# Mutational trials of a helical minibinder against a CheW-like protein

The starting design was a 67-residue minibinder with two helices, and it had no reliably defined position on its target, a CheW-like domain-containing protein from Ferroacidibacillus organovorans. All complexes described here were modeled, and all binding outcomes were predicted from them rather than measured.

Target sequence: MEKVVLFRVGAERFAVPVDRVQSIERIPELTLVPYAPTFVKGMTSLRGQIVPVIDLSERFSYESTSSEHERRMLVVLTRDEWVGLLVDAAQDVIEVQDGARQPAPRVGLSLRREFLLGVIRQNEQLIMMLDLDALFTDEEKDAVRSGMEMVQ

Starting binder sequence: SKEEERRTGELVRALYARGEELDQLKKENAGDVKRMAALKAELEAVINAFDFAINKLLRLYRESNRQ

Predicted structure:
């Protein structure tokens, strides 16, 4: 049974696998990363590692619609590195029912399919399953890494 | 566990309700420092309980996946 963390960005519901999530934290103070894409809000130290922090509303060009007390940072593992994701609200940790996960439809989503592994239709909700490994292009990864090294 | 899921859901609703109440109080009663401080303290307590509960639920689910 697949287990996921539910969160909201803008008006949309998202999920990522629990095995990719280390923790859900308040947004820390961030150090700017020189020359990084604008959706990279900064970097922070987490468990002795310096990790980049990206704002998913900015990555996806959504308007942020939460009060500050609801916003959280999800500490997630992408391919080989930890990343902080700023979200408008962390909502739940649930099990995905059998058959609820489907391919992303070709139309009707506010987000491009390249960011998605699929959708979940459960409890009368449509939830986008985010592909954590698609958040950066290779060029963007290189820019972020270089900027973080400058500050060290 | 199902109990931790229910508790987390209750805390999400409480977090939203207290946050909305604080935002409205700021708009209506900006000069009522004592009431504002009390509401902020209640909100902070709910935030701490939520953060604890959701991370506990996350850990429990990750541990069950190792089985």
């Amino acid at each position: 049974m697949e287990k996921v963390v539910l969160f909201r960005v803008g008006a949309e519901r998202f999920a990522v696998p629990v095995d990719r999530v280390q923790s859900i934290e308040r947004i820390p103070e961030l150090t700017l990363v020189p020359y990084a894409p604008t959706f990279v809000k900064g970097m922070t130290s987490l468990r002795g590692q310096i990790v980049p922090v990206i704002d998913l509303s900015e990555r996806f060009s959504y308007e942020s619609t939460s009060s500050e007390h609801e916003r959280r940072m999800l500490v997630v593992l992408t391919r080989d590195e930890w990343v902080g994701l700023l979200v408008d609200a962390a909502q739940d940790v649930i099990e995905v029912q059998d058959g609820a996960r489907q391919p992303a439809p070709r139309v009707g989503l506010s987000l491009r399919r390249e960011f998605l592994l699929g959708v979940i239709r459960q409890n009368e909700q449509l939830i986008m399953m985010l592909d954590l490994d698609a958040l950066f292009t290779d060029e963007e990864k290189d820019a972020v890494r270089s900027g973080m090294e400058m500050v060290q | 566990s199902k109990e931790e899921e229910r508790r987390t859901g209750e805390l999400v609703r409480a977090l939203y309700a207290r946050g909305e109440e604080l935002d409205q109080l700021k708009k209506e009663n900006a000069g009522d420092v004592k009431r504002m401080a009390a509401l902020k303290a209640e909100l902070e307590a709910v935030i701490n309980a939520f953060d604890f509960a959701i991370n506990k639920l996350l850990r429990l689910y990750r541990e069950s996946n190792r089985q």

Each trial mutated the running best, initially the starting design, and was compared with it. Mutations always refer to the binder.

## Trial 1: F50E + N55R

F50E + N55R lowered the predicted affinity. Both mutations put charge into the second helix, one replacing an aromatic ring and the other a small neutral amide. Neither the starting design nor the variant docked convincingly, so the decline could not be traced to contacts. The starting design remained the running best.

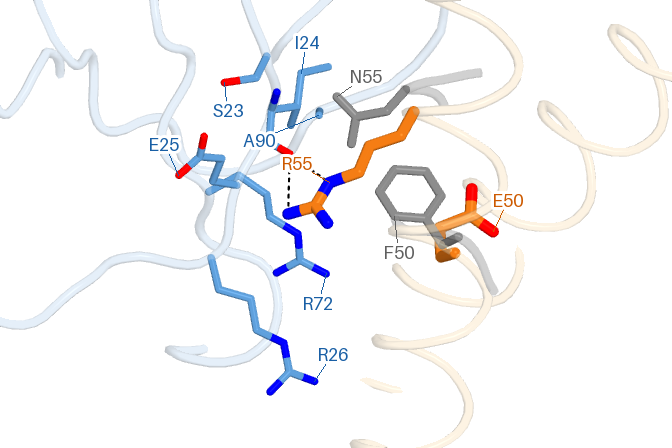
F50E and N55R with target Ile24, Arg26, Arg72 and Ala90, showing old side chains in gray, new ones in orange and target residues in blue. Throughout, dashed lines are the polar contacts of just the one model drawn; the text counts only contacts that most of the models share.

## Trial 2: E20F + L58K

With E20F + L58K, predicted affinity was lower. The first helix traded an acid for an aromatic ring, while the second traded a hydrophobic leucine for a positive charge. The binder's placement stayed uncertain, leaving no contacts to explain the result, and the pair was discarded.

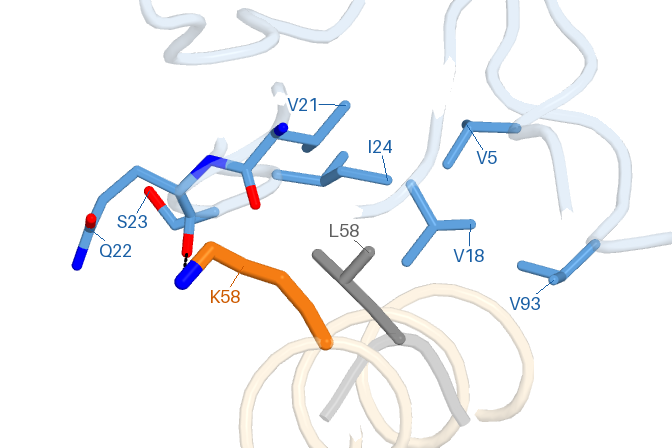
L58K with target Val5, Val18, Val21, Ile24 and Val93.

## Trial 3: L58I + N65D

L58I + N65D left the predicted affinity about the same. Isoleucine preserved the size and hydrophobicity of position 58, and aspartate added a negative charge near the end of the second helix. With no dependable pose before or after, this said little about either position's preferences. Neither mutation was kept.

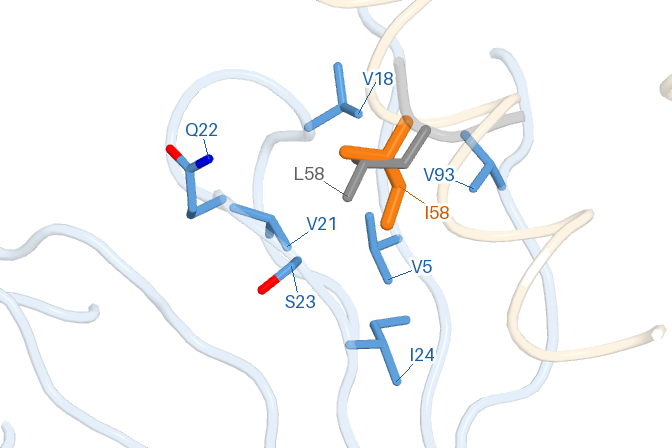
L58I with target Val18, Val21, Ser23 and Ile24.

## Trial 4: N48D + L58V

Predicted affinity was essentially unchanged by N48D + L58V. In the second helix, an amide became an acid of similar shape, and leucine became a shorter but still hydrophobic residue. No defined interface emerged, and the starting design was retained.

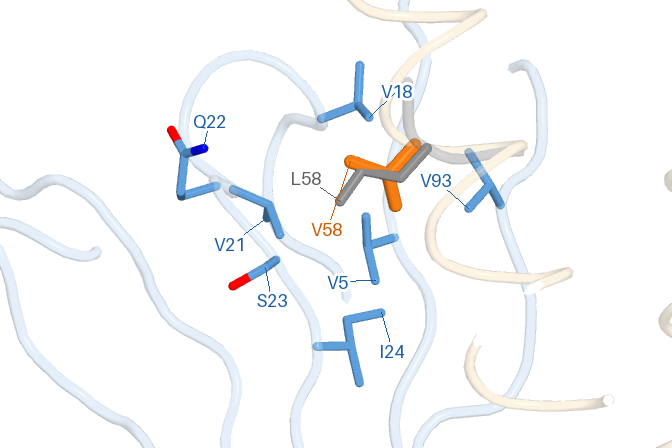
L58V with target Val18, Val21, Ile24 and Val93.

## Trial 5: E44R + I54K

E44R + I54K gave a lower predicted affinity. The pair made the second helix considerably more positive, reversing one charge and replacing a hydrophobic isoleucine with lysine. The model again offered no trustworthy contacts from which to assign a cause, and the variant was set aside.

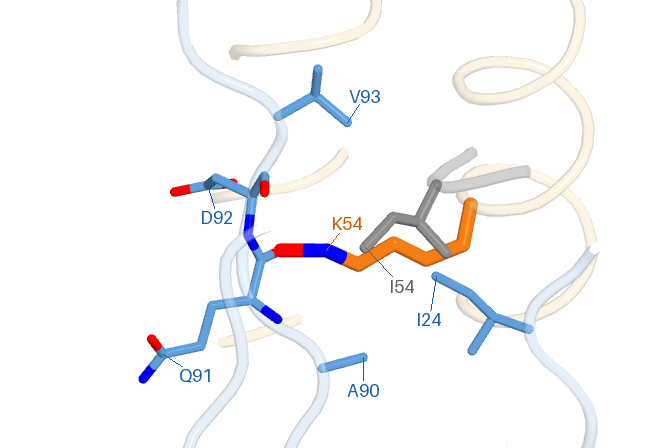
I54K with target Ile24, Ala90, Asp92 and Val93.

## Trial 6: D51W + L57H

For D51W + L57H, the predicted affinity fell. A small acid in the second helix became a bulky aromatic residue, and a leucine became the more polar histidine. The binder still lacked a settled position, so the structural cause was unclear. The running best did not change.

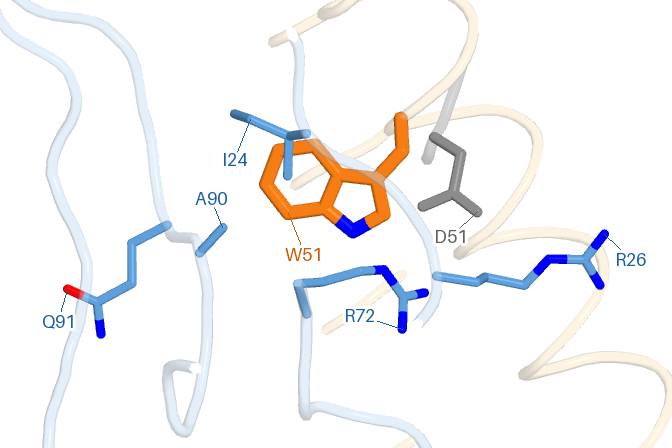
D51W with target Ile24, Arg26, Arg72 and Gln91.

## Trial 7: V12K + Y61F

V12K + Y61F raised the predicted affinity, and the binder now adopted a well-defined pose. Phe61, in the second helix, lay against target Lys3, Val18, Val93, Ile94 and Glu95. Lys12, in the first helix, made no consistent contact with the target.

Phenylalanine is tyrosine without its hydroxyl, and removing that polar group may have suited a patch formed by hydrophobic residues and the carbon portions of charged ones. The contacts pointed toward position 61, although the mutations were not tested separately. Both entered the running best.

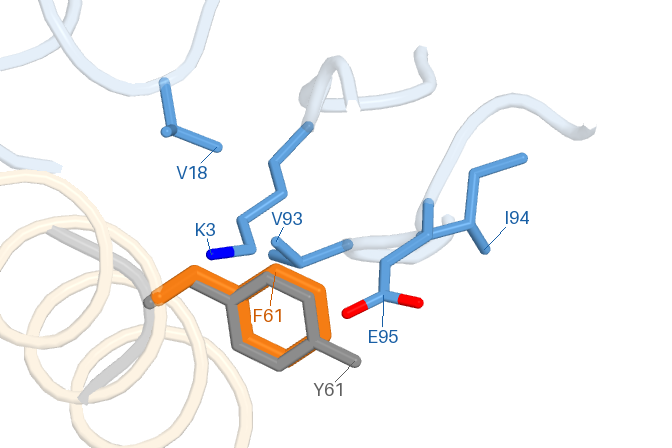
Y61F with target Lys3, Val18, Val93, Ile94 and Glu95.

## Trial 8: N55S + F61L

Predicted affinity was much lower with N55S + F61L, and the defined pose disappeared. Binder Asn55 had rested against target Ile24 and hydrogen-bonded to its backbone, while Phe61 had covered the patch around target Val93. Serine may have been too short to make the same bond, and leucine may have covered the patch less fully. Either change could have been responsible, and neither was carried forward.

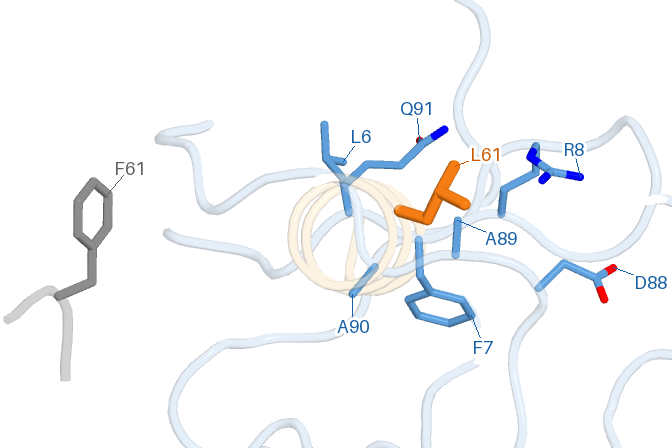
F61L, with the variant laid onto the earlier design's pose and target Leu6, Phe7, Arg8, Ala89, Ala90 and Gln91 drawn.

## Trial 9: L58E + F61V

L58E + F61V sharply lowered the predicted affinity and left the binder without a reliable placement. Binder Leu58 had nestled against target Val18, Val21, Ser23 and Ile24, a largely nonpolar site where burying a carboxylate would probably be costly. One helical turn away, valine offered far less surface and reach than Phe61. Both changes plausibly weakened the same hydrophobic stretch, and the running best stood.

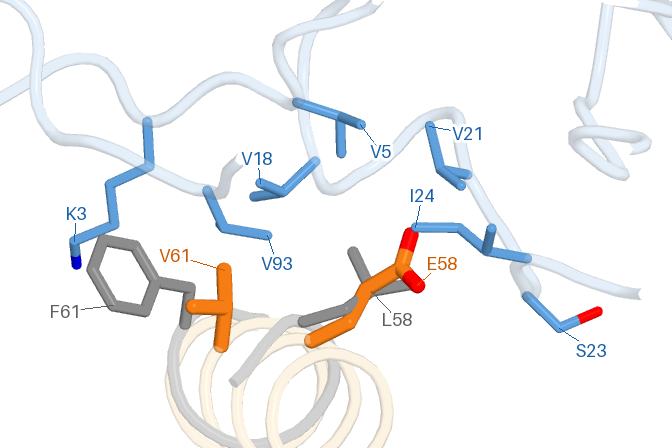
L58E and F61V, with the variant laid onto the earlier design's pose and target Lys3, Val18, Val21, Ile24 and Val93 drawn.

## Trial 10: K26M + I47T

K26M + I47T produced a much higher predicted affinity. Position 26, in the first helix, had no persistent target contact as either lysine or methionine. In the second helix, Ile47 had only grazed target Arg26, His69 and Arg72, whereas Thr47 sat against Arg26. A smaller, more polar side chain may have fitted these basic surroundings better.

Elsewhere, binder Lys12 gained packing and a salt bridge with target Asp92, and binder Asp23 gained a hydrogen bond to target Ser67. Binder Phe61 lost contact with target Val18, and binder Arg62 lost its hydrogen bond to the backbone of target Gln22. These scattered changes suggested that the binder had shifted slightly, but did not establish which mutation mattered. Both were kept.

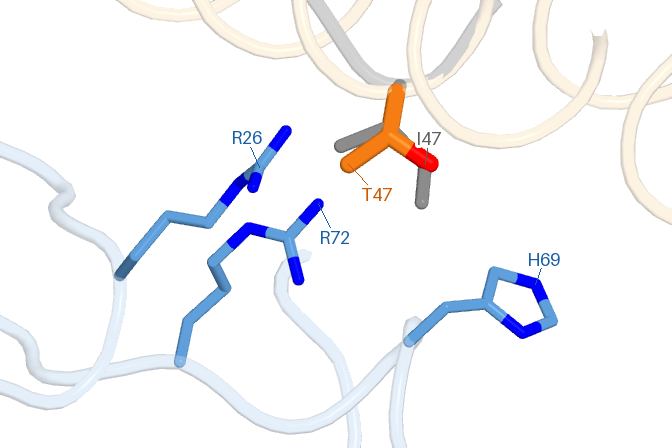
I47T with target Arg26, His69 and Arg72.

## Trial 11: K12V + F50W

The predicted affinity rose with K12V + F50W. Binder Phe50 had only brushed target Arg72, Ala90 and Gln91, and the larger tryptophan made firmer contact with all three. Restoring valine at position 12 gave up a hydrogen bond to the backbone of target Gln91 and the salt bridge with Asp92, leaving only slight contact with either.

Neighboring binder Arg13 took over the salt bridge and packing with Asp92, which may explain why Lys12 was dispensable. Binder Ile54 lost contact with target Ala90, and binder Glu5 came close to the like-charged target Glu95. The variant became the running best, with neither mutation's share isolated.

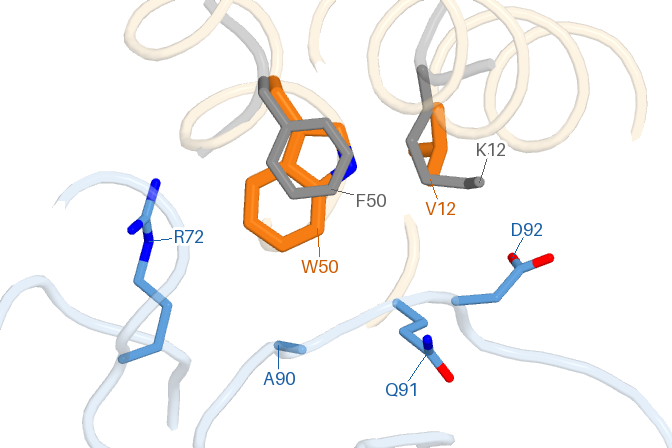
K12V and F50W with target Arg72, Ala90, Gln91 and Asp92.

## Trial 12: K2Y + I54T

K2Y + I54T resulted in lower predicted affinity. Binder Lys2 had formed a salt bridge with target Glu95, despite lying near the positive target Lys3, and tyrosine made no lasting contact. Binder Ile54 had packed against target Ile24, Asp92 and Val93, whereas threonine just skimmed Ile24 and Val93. Binder Phe61 also lost contact with Glu95. The loss of both an ion pair and hydrophobic packing offered a reasonable explanation, and the pair was dropped.

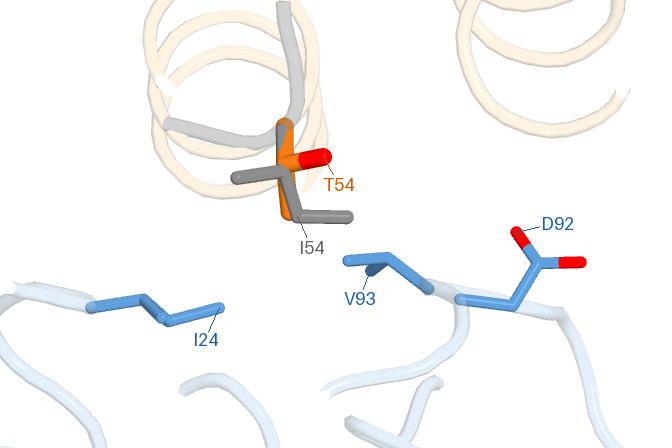
I54T with target Ile24, Asp92 and Val93.

## Trial 13: E44A + L57M

Predicted affinity was lower after E44A + L57M. Alanine removed the salt bridge between binder Glu44 and target Arg26, while Met57 maintained leucine's contact with target Val93. Binder Leu58 gained contact with target Ile24, but binder Ile54 lost Val93. Binder Lys2 and Glu5 both disengaged from target Glu95, ending one attraction and one repulsion. The missing bridge to Arg26 was the most direct candidate for the decline, though methionine may have contributed. Neither mutation was retained.

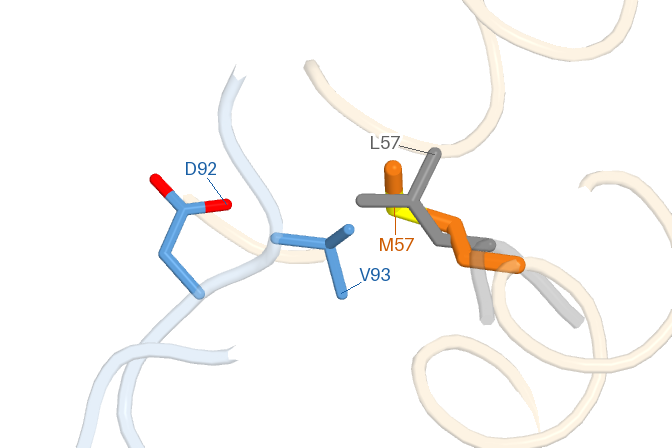
L57M with target Asp92 and Val93.

## Trial 14: R62F + N65D

R62F + N65D reduced the predicted affinity. Binder Arg62 had lain against target Val18 and hydrogen-bonded to the backbone of Val21. Phenylalanine contacted Val21 and Gln22, but its ring could not supply that bond. Binder Asn65 had hydrogen-bonded to target Lys3 and Asp19, whereas aspartate lost both bonds and only grazed Asp19, probably because the two acids repelled each other.

Binder Thr47 gained a hydrogen bond to target Arg26, and hydrophobic contacts were reshuffled around target Val18, Ile24 and Val93. These changes evidently did not compensate, and the running best was unchanged.

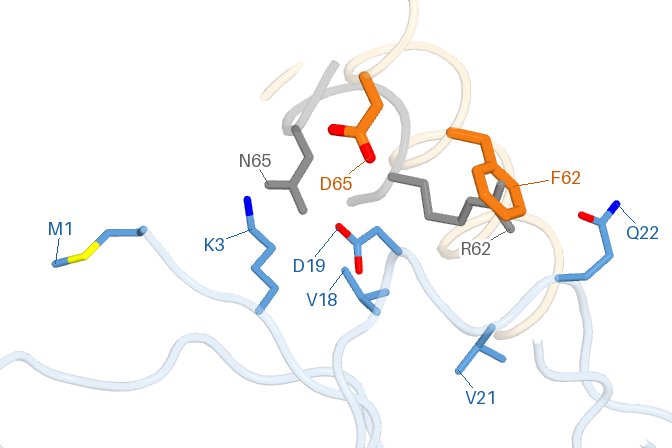
R62F and N65D with target Lys3, Val18, Asp19, Val21 and Gln22.

## Trial 15: W50F + R62K

With W50F + R62K, predicted affinity was higher. Binder Lys62 preserved arginine's contact with target Val18 and its hydrogen bond to the Val21 backbone. The restored Phe50 made only light contact with target Arg72, Ala90 and Gln91, while binder Ile54 regained Ala90 and lost Val93. The contacts did not clearly explain the gain, but the result suggested that tryptophan's extra packing was not essential. Both mutations entered the running best.

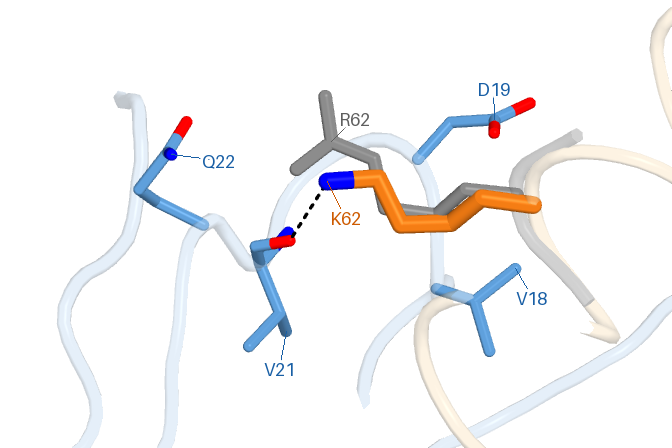
R62K with target Val18, Asp19, Val21 and Gln22.

## Trial 16: L58V + F61K

L58V + F61K made little difference to the predicted affinity. Binder Val58 kept contact with target Val18 but no longer reached Val21 or Ser23. Like phenylalanine, Lys61 lay against target Lys3 and Val93; it lost Ile94, added Val18 and formed a salt bridge with Glu95. Binder Lys2 lost its own bridge to Glu95, and binder Lys62 gained contact with target Asp19.

Lysine's long carbon chain and terminal charge apparently offered an alternative to the ring, one unavailable to the shorter leucine and valine. The running best was retained.

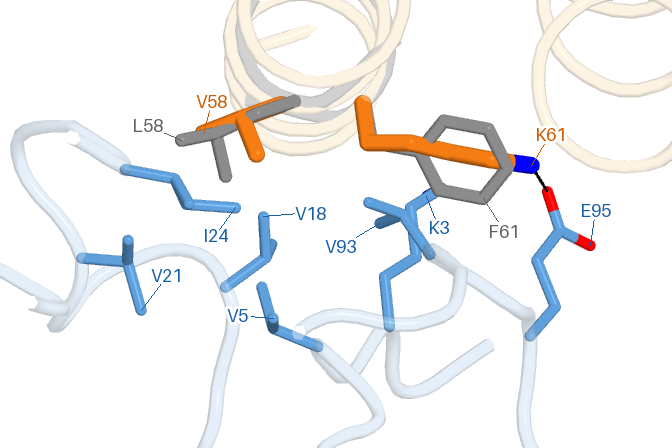
L58V and F61K with target Lys3, Val18, Val21, Val93 and Glu95.

## The final design and what the target favors

The best design overall came from trial 15. It differed from the start by K26M + I47T + Y61F + R62K, since positions 12 and 50 had returned to their original residues. Its predicted affinity was much higher than that of the starting design, and its interface was modeled with confidence.

Final binder sequence: SKEEERRTGELVRALYARGEELDQLMKENAGDVKRMAALKAELEAVTNAFDFAINKLLRLFKESNRQ

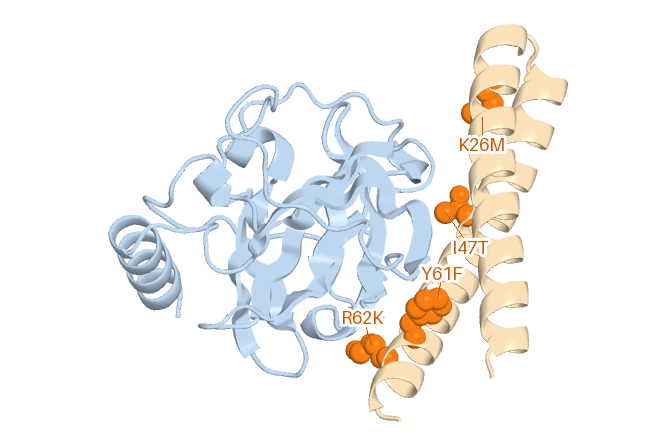
The whole final complex, with the target in pale blue, the binder in pale orange and side chains that differ from the start as orange spheres.

Because mutations were made in pairs, the preferences of single positions remained inferences. The predictions favored a hydrophobic stripe on the second helix, formed by Ile54, Leu57, Leu58 and Phe61, against target Val18, Val21, Ile24, Ala90, Val93 and Ile94. Position 58 tolerated a smaller hydrophobic residue, and position 61 appeared to need reach, supplied by phenylalanine or lysine.

Polar partners bordered this stripe. Binder Glu44 and Asp51 formed salt bridges with target Arg26, and Asp51 also paired with Arg72, with the small, polar Thr47 favored nearby as part of a pair. Binder Asn55 and Lys62 hydrogen-bonded to the target backbone at Ile24 and Val21, and the neutral Asn65 linked target Lys3 and Asp19. On the first helix, Lys2 and Arg13 paired with target Glu95 and Asp92, Tyr16 lay against Ala89 and Gln91, and Asp23 hydrogen-bonded to Ser67 and His69.

The predictions disfavored variants with charged or polar residues at positions 54, 57 and 58, shorter aliphatic residues at 61, or an acid facing target Asp19 in the docked binder. They likewise argued against removing the acids facing Arg26 and Arg72, or the side chains at 55 and 62 that reached the target's backbone.